Target, the YfgM family protein of Kingella kingae (possibly a single domain): MFDSDITRRSGGGVSLGTENQKAAFFQAQAAQNLANVLLQQKKFDDALAVLNTPVEESFAPVMNEIKGDVLAAQGKTKEAADAYKLALDKLPENSPSRELVQLKAGQL

Starting binder, a nanobody (VHH): QLQLVESGGGLVQAGGSLRLSCTASGSVVGMGWFRQGPGKEREFVAYIEWLGGSIYYADSVKGRFTISRDNAKNTLYLQMNSLKSEDTAVYYCAALYYRGGLKSVWGKGTRVTVSS

Computed backbone of the complex, before any changes:
Amino acid sequence: MFDSDITRRSGGGVSLGTENQKAAFFQAQAAQNLANVLLQQKKFDDALAVLNTPVEESFAPVMNEIKGDVLAAQGKTKEAADAYKLALDKLPENSPSRELVQLKAGQL
Amino acid sequence: QLQLVESGGGLVQAGGSLRLSCTASGSVVGMGWFRQGPGKEREFVAYIEWLGGSIYYADSVKGRFTISRDNAKNTLYLQMNSLKSEDTAVYYCAALYYRGGLKSVWGKGTRVTVSS
């Protein structure tokens, strides 16, 4: 987020837990927003590089969804399907995001 | 490396107002403010995404502080109203930016002291 070490110190630290989660959230949000902009500009390699930003596991589904979007835009249908599957595997069963990701995967 | 320069700190009485500024030397993806009070850990204050425009506040400052930006001047602002003694802290500007990867940087901080 503003220092990658902050996110690594979140293991059970009550004094830093909430603010570290906010820093991790902002880093993941920045990566998502930047990757989507780069995708819209058709800068696919740059988008994929941003999507490799280390994030907490709770953000892995959305990062893999966007990775699927970039790979699909490149015409890499099998890799896109694999990325969408990873996103779905890590989503909670009742997540509202599941239907959209399933739709994207079905349209490959 | 991206450079951040803060200004606007000072001494102010409770109930008063102050505006902090932070100028970035290059393009950013998002910017925000953190603060560290005496004997306390650094805590989040406010953040604004440069691309999407989303704004986030800590609960303790909602309704009193306003974060904003001026893209032409590449400058981040924090308008602090209805200041309380517990707002006394060193305020740090922070930025996320892209240069061969997503990177972060901190300013040196500007001190705000709220007296009763």
């Amino acid at each position: 987020m503003f220092d990658s070490d902050i996110t690594r110190r979140s293991g059970g630290g009550v004094s830093l837990g909430t603010e570290n989660q906010k820093a991790a959230f902002f880093q993941a949000q920045a990566a998502q927003n930047l990757a989507n902009v780069l995708l819209q500009q058709k800068k696919f390699d740059d988008a994929l590089a941003v999507l490799n930003t280390p994030v907490e596991e709770s953000f892995a589904p959305v990062m893999n969804e966007i990775k699927g979007d970039v790979l699909a835009a490149q015409g890499k249908t099998k890799e896109a399907a694999d990325a969408y599957k990873l996103a779905l595997d890590k989503l909670p069963e009742n997540s509202p995001s599941r239907e959209l990701v399933q739709l994207k995967a079905g349209q490959l | 490396q991206l450079q951040l320069v803060e200004s606007g700190g000072g001494l102010v009485q409770a109930g008063g107002s102050l505006r902090l500024s932070c100028t970035a030397s290059g393009s950013v993806v998002g910017m925000g403010w953190f603060r560290q009070g005496p004997g306390k850990e650094r805590e989040f204050v406010a953040y604004i995404e440069w691309l999407g425009g989303s704004i986030y506040y800590a609960d303790s400052v909602k309704g009193r502080f306003t974060i904003s930006r001026d893209n032409a001047k590449n400058t981040l602002y924090l308008q602090m109203n209805s200041l309380k003694s517990e707002d006394t802290a060193v305020y740090y500007c922070a930025a996320l930016y892209y240069r061969g990867g997503l990177k972060s940087v901190w300013g040196k901080g500007t001190r705000v002291t709220v007296s009763s």

The site is mostly helical. It includes target F25, F26, A30, A31, L34, L38 and V50, interspersed with polar residues such as Q29, N33 and D46, plus M1 and F2 on a loop. Numbering is sequential along each chain and follows no antibody scheme. Binding has not been measured: every structure and outcome here is a computed prediction.

Q: The starting binder has no reliable pose, so its Y98 has no assignable contacts. What does Y98F do?

A: Predicted affinity increases greatly, and this variant becomes the running best. F98 rests against target L34, D46 and V50. Only a hydroxyl is removed, which suggests that this largely nonpolar patch accommodates it poorly.

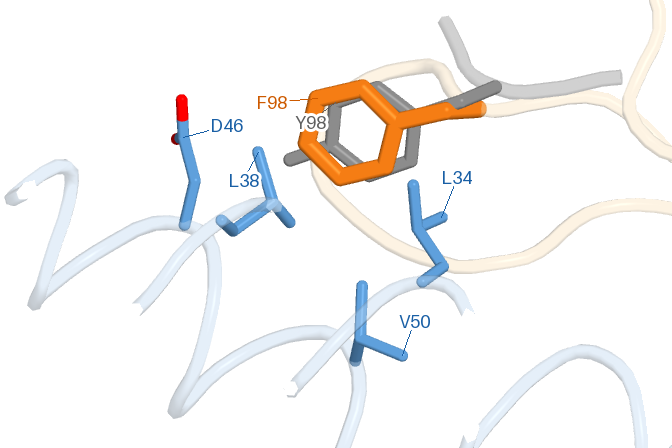
Binder Y98F, with the old side chain gray, the new one orange, and target L34, L38, D46 and V50 blue. The close-ups each come from a single predicted structure, whose polar contacts are dashed; the text counts only contacts that most of the models share.

Q: Binder L102 lies against target Q27, A30 and A31. How does L102I compare?

A: It ranks lower, so L102 stays. The pose shifts: I102 touches target Q27, A31 and T53 and makes a backbone hydrogen bond to Q27, while binder F98 loses target D46. Branching next to the backbone may fit this helix face less well.

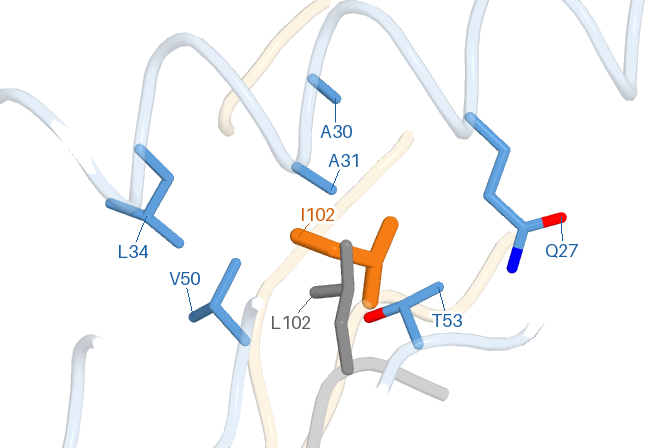
Binder L102I near target Q27, A30, A31 and T53.

Q: Binder Y47 contacts target F26. What follows from Y47F?

A: The substitution is predicted to be tolerated, ranking about level, and is not kept. F47 still meets target F26, so the hydroxyl seems dispensable.

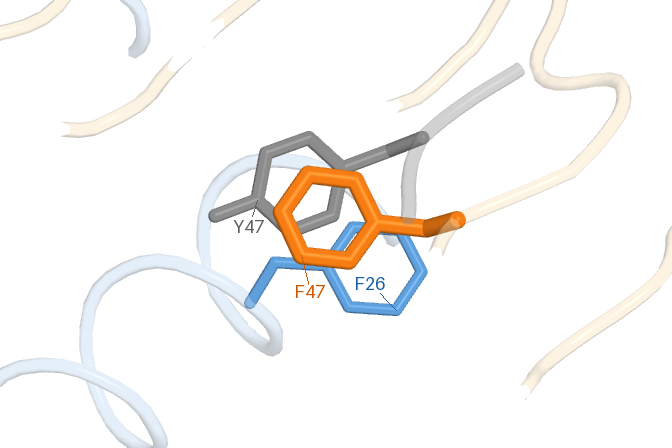
Binder Y47F beside target F26.

Q: Binder E49 grazes target Q29 and N33, while binder F98 covers target L34, D46 and V50. What do E49S and F98L do together?

A: The modelled interaction gets much weaker, and both are dropped. No reliable pose remains, and this step cannot separate their effects.

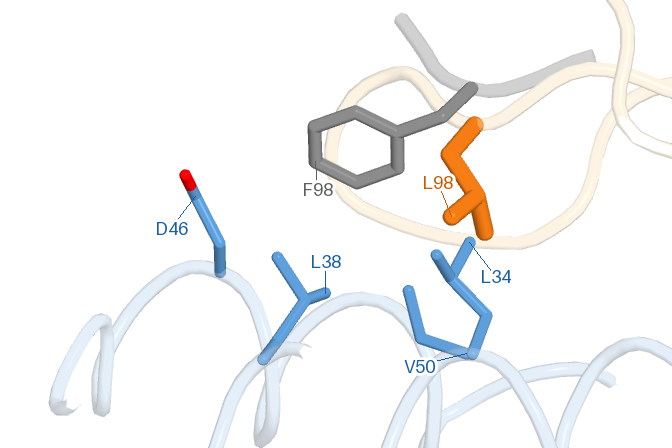
Binder F98L, overlaid on the earlier pose, with target L34, L38, D46 and V50.

Q: What if F98K replaces the binder's ring against target L34, D46 and V50?

A: This is predicted to be very damaging, and F98 stays. The variant has no dependable pose. Lysine could in principle pair with target D46, but its charge probably suits the hydrophobic neighbours badly.

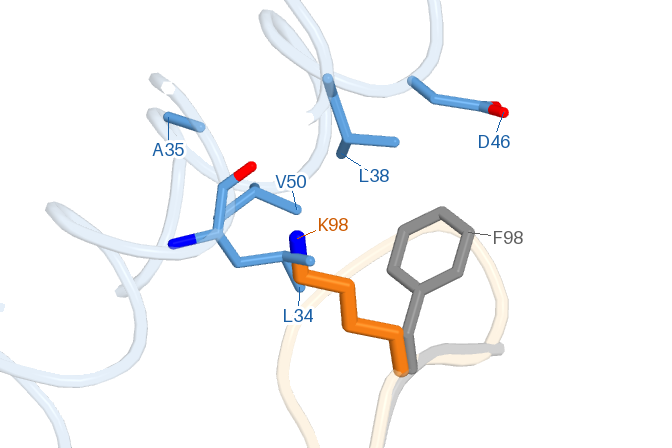
Binder F98K, overlaid on the earlier pose, with target L34, L38, D46 and V50.

Q: At that same target patch, how does binder F98L fare alone?

A: It ranks far lower and is discarded, showing that it can undo the pose without E49S. Hydrophobicity alone appears insufficient: the patch seems to favor a broad, flat ring with no polar tip.

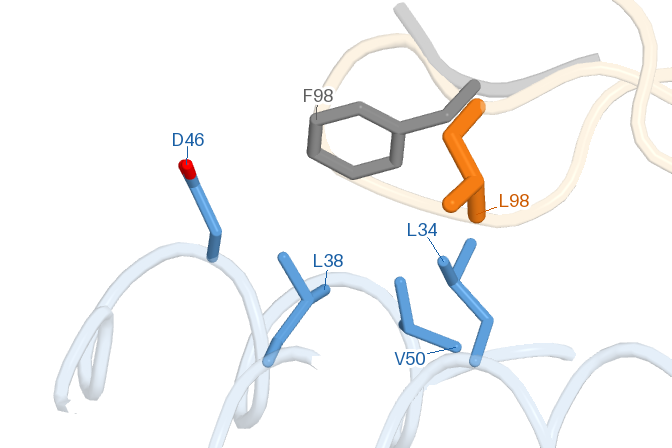
Binder F98L, overlaid on the earlier pose, near target L34, L38, D46 and V50.

Q: Binder L96 touches target F26. What is the effect of L96I?

A: Predicted affinity decreases, so L96 remains. I96 keeps target F26 and adds A30, but binder L102 loses target Q27. The altered branching may disturb neighbouring packing.

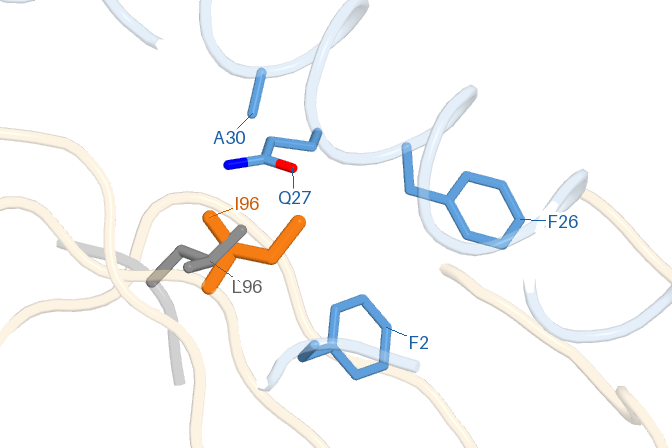
Binder L96I among target F2, F26, Q27 and A30.

Q: Binder F98 sits on target L34, D46 and V50, and binder G101 brushes target A49. How does F98R with G101K rank?

A: The pair is predicted to weaken binding sharply and is set aside. No trustworthy pose emerges. Losing the ring is a plausible cause, given the earlier steps, but the share of G101K is unknown.

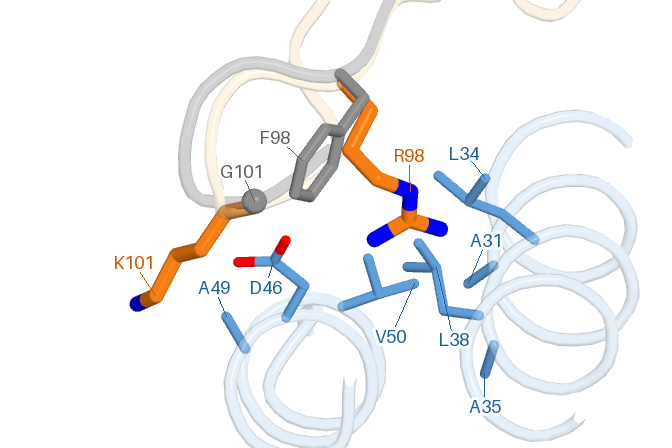
Binder F98R and G101K, overlaid on the earlier pose, near target L34, D46, A49 and V50.

Q: What happens with L102T, where the binder's leucine meets target Q27, A30 and A31?

A: Predicted affinity decreases steeply, and L102 is retained. The variant cannot be placed reliably. Threonine branches like isoleucine but is also smaller and polar, likely a poorer match for the target's alanines.

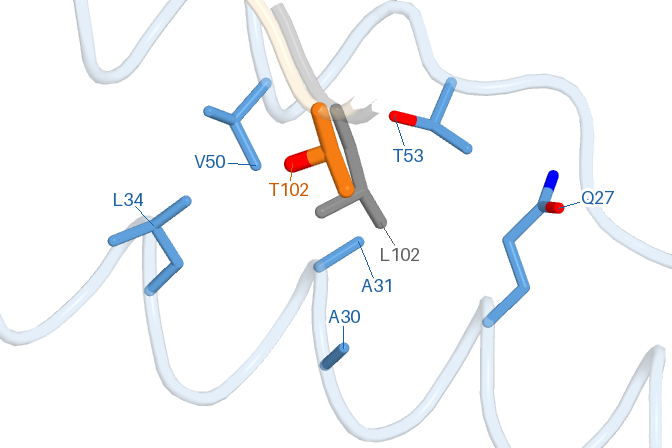
Binder L102T, overlaid on the earlier pose, with target Q27, A30 and A31.

Q: Binder G52 makes no consistent target contact. What does G52L bring?

A: It is predicted to be advantageous and joins the running best. L52 has no consistent contact either, although binder Y56 gains a hydrogen bond to target Q29. The effect may be indirect, perhaps through a less flexible loop.

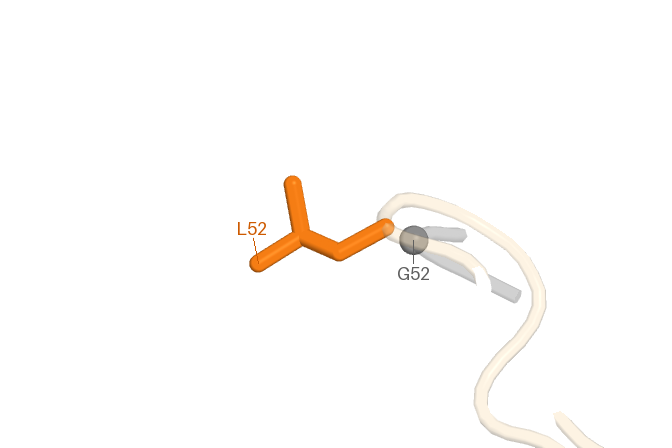
Binder G52L, with no target residue close enough to draw.

Q: Neither W50 nor R99 of the binder touches the target steadily. What comes of W50L plus R99D?

A: The modelled interaction gets stronger, and both enter the running best. Neither new residue makes a lasting contact, but binder L52 now reaches target N33. The contacts do not settle the cause, or which substitution matters.

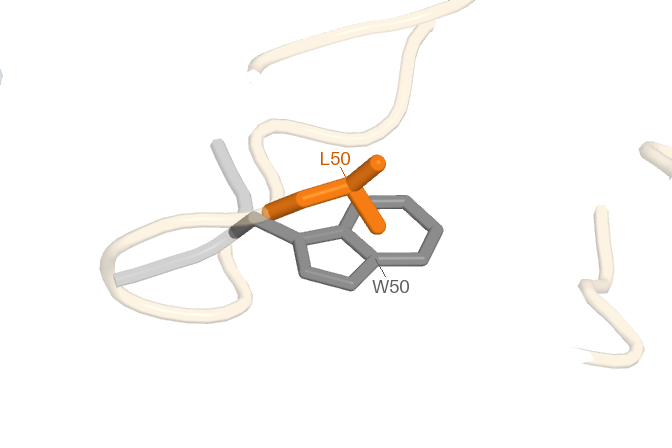
Binder W50L, with no target residue within drawing range.

Q: Binder L96 now lies against target F2 and F26. How does L96A fare?

A: It ranks far below the running best and is dropped. A96 only skims target F2, so a methyl group is probably too short to fill the space beside these rings.

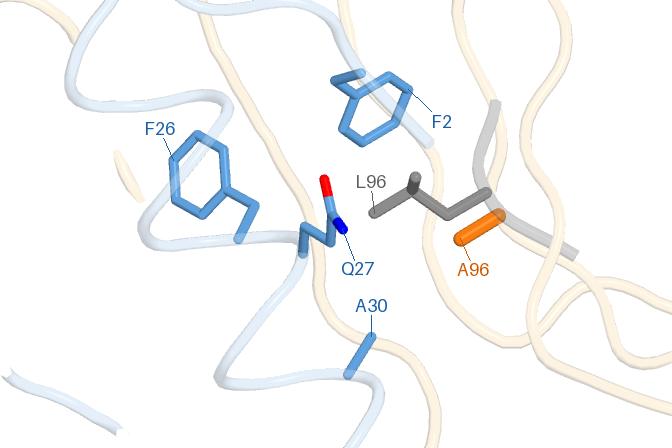
Binder L96A among target F2, F26, Q27 and A30.

Q: Binder L51 contacts target N33 and L34. What results from L51G?

A: It is predicted to weaken binding, so L51 stays. G51 has no steady contact, binder L52 loses target N33, and binder E43 and F44 lose target E19. The leucine may help seat the wider interface.

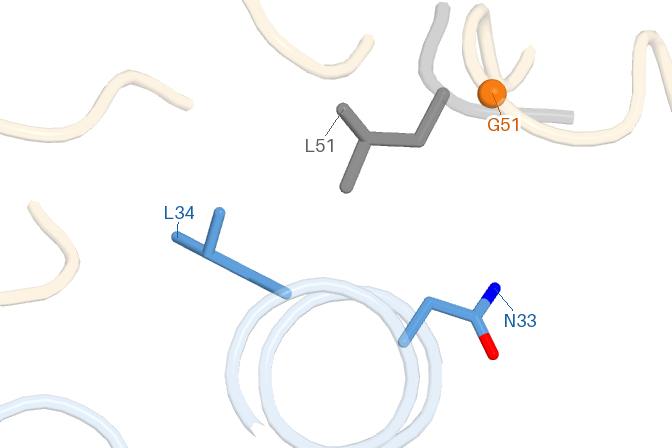
Binder L51G beside target N33 and L34.

Q: Binder Y47 touches target F26, while binder Y56 meets target F25 and F26 and hydrogen-bonds to Q29. What do Y47M and Y56L do?

A: Predicted affinity decreases, and neither is kept. In a shifted pose, M47 touches target F2 and F26, and L56 touches target K22. Binder F44 trades target F26 for A23 and a backbone hydrogen bond to N20, and binder E49 gains target F26. Binder E43 and L102 lose target E19 and Q27, respectively. Lost aromatic packing may be responsible, but neither substitution is isolated.

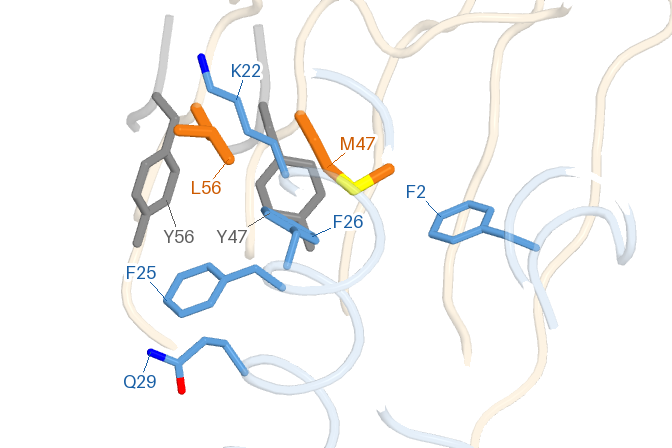
Binder Y47M and Y56L with target F2, K22, F25, F26 and Q29.

Q: Binder L52 rests on target N33. What does the reversal L52G do?

A: Predicted affinity is essentially unchanged, and the running best keeps L52. G52 makes no steady contact, but binder E49 gains a hydrogen bond to target N33, which may compensate. The value of L52 seems to depend on its surroundings, which now include binder L50 and D99.

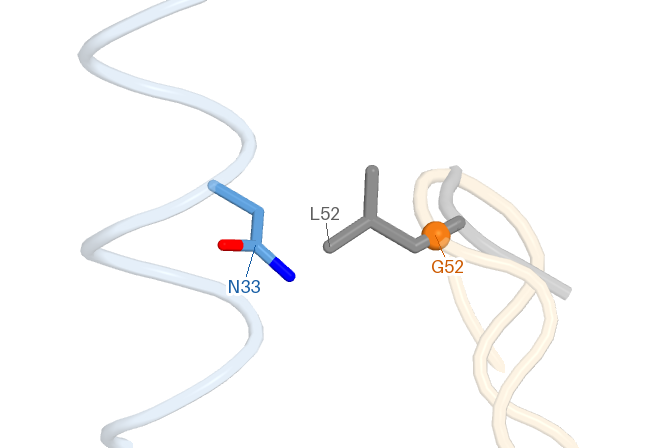
Binder L52G beside target N33.

Q: Binder V29 touches target L34, and binder Y56 engages target F25, F26 and Q29. How does V29T with Y56M compare?

A: The modelled interaction gets far weaker, and both are discarded. T29 still touches target L34, whereas M56 keeps only target F26. The lost tyrosine contacts could explain this, but so could a polar threonine against target L34.

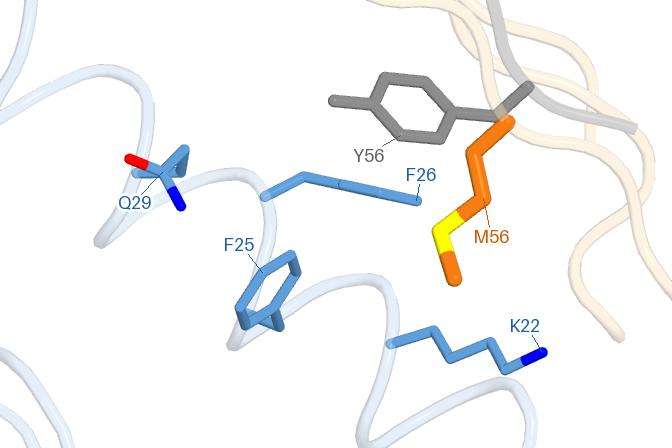
Binder Y56M with target K22, F25, F26 and Q29.

The overall best carries Y98F, G52L, W50L and R99D, ranks far above the start, and has a confidently predicted interface: QLQLVESGGGLVQAGGSLRLSCTASGSVVGMGWFRQGPGKEREFVAYIELLLGSIYYADSVKGRFTISRDNAKNTLYLQMNSLKSEDTAVYYCAALYFDGGLKSVWGKGTRVTVSS

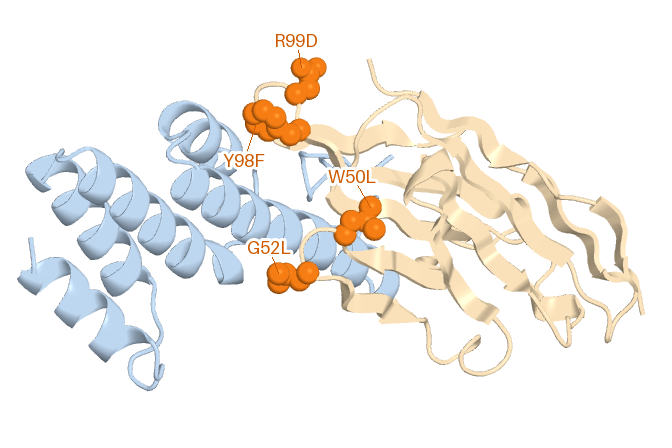
The whole final complex, target pale blue and binder pale orange, with side chains that differ from the start as orange spheres.

The predictions favor a binder that covers this target's nonpolar surface with closely matched shapes. The clearest preference is phenylalanine at binder position 98, against target L34, L38, D46 and V50. Leucine is favored at binder 96 against target F2 and F26, at binder 102 against target Q27, A30 and A31, and at binder 51 against target N33 and L34.

Around target F26, binder position 47 accepts tyrosine or phenylalanine. Binder Y56 looks worth keeping, though that evidence comes only from paired substitutions. Binder F34, F44, A94, S104 and W106 also line the modelled interface but are untested. Binder L50 and D99 are favored as a pair despite lacking steady contacts.

The predictions argue against tyrosine, leucine or a positive charge at binder 98, against branching next to the backbone at 96 and 102, and against trimming the side chains at 51 and 96.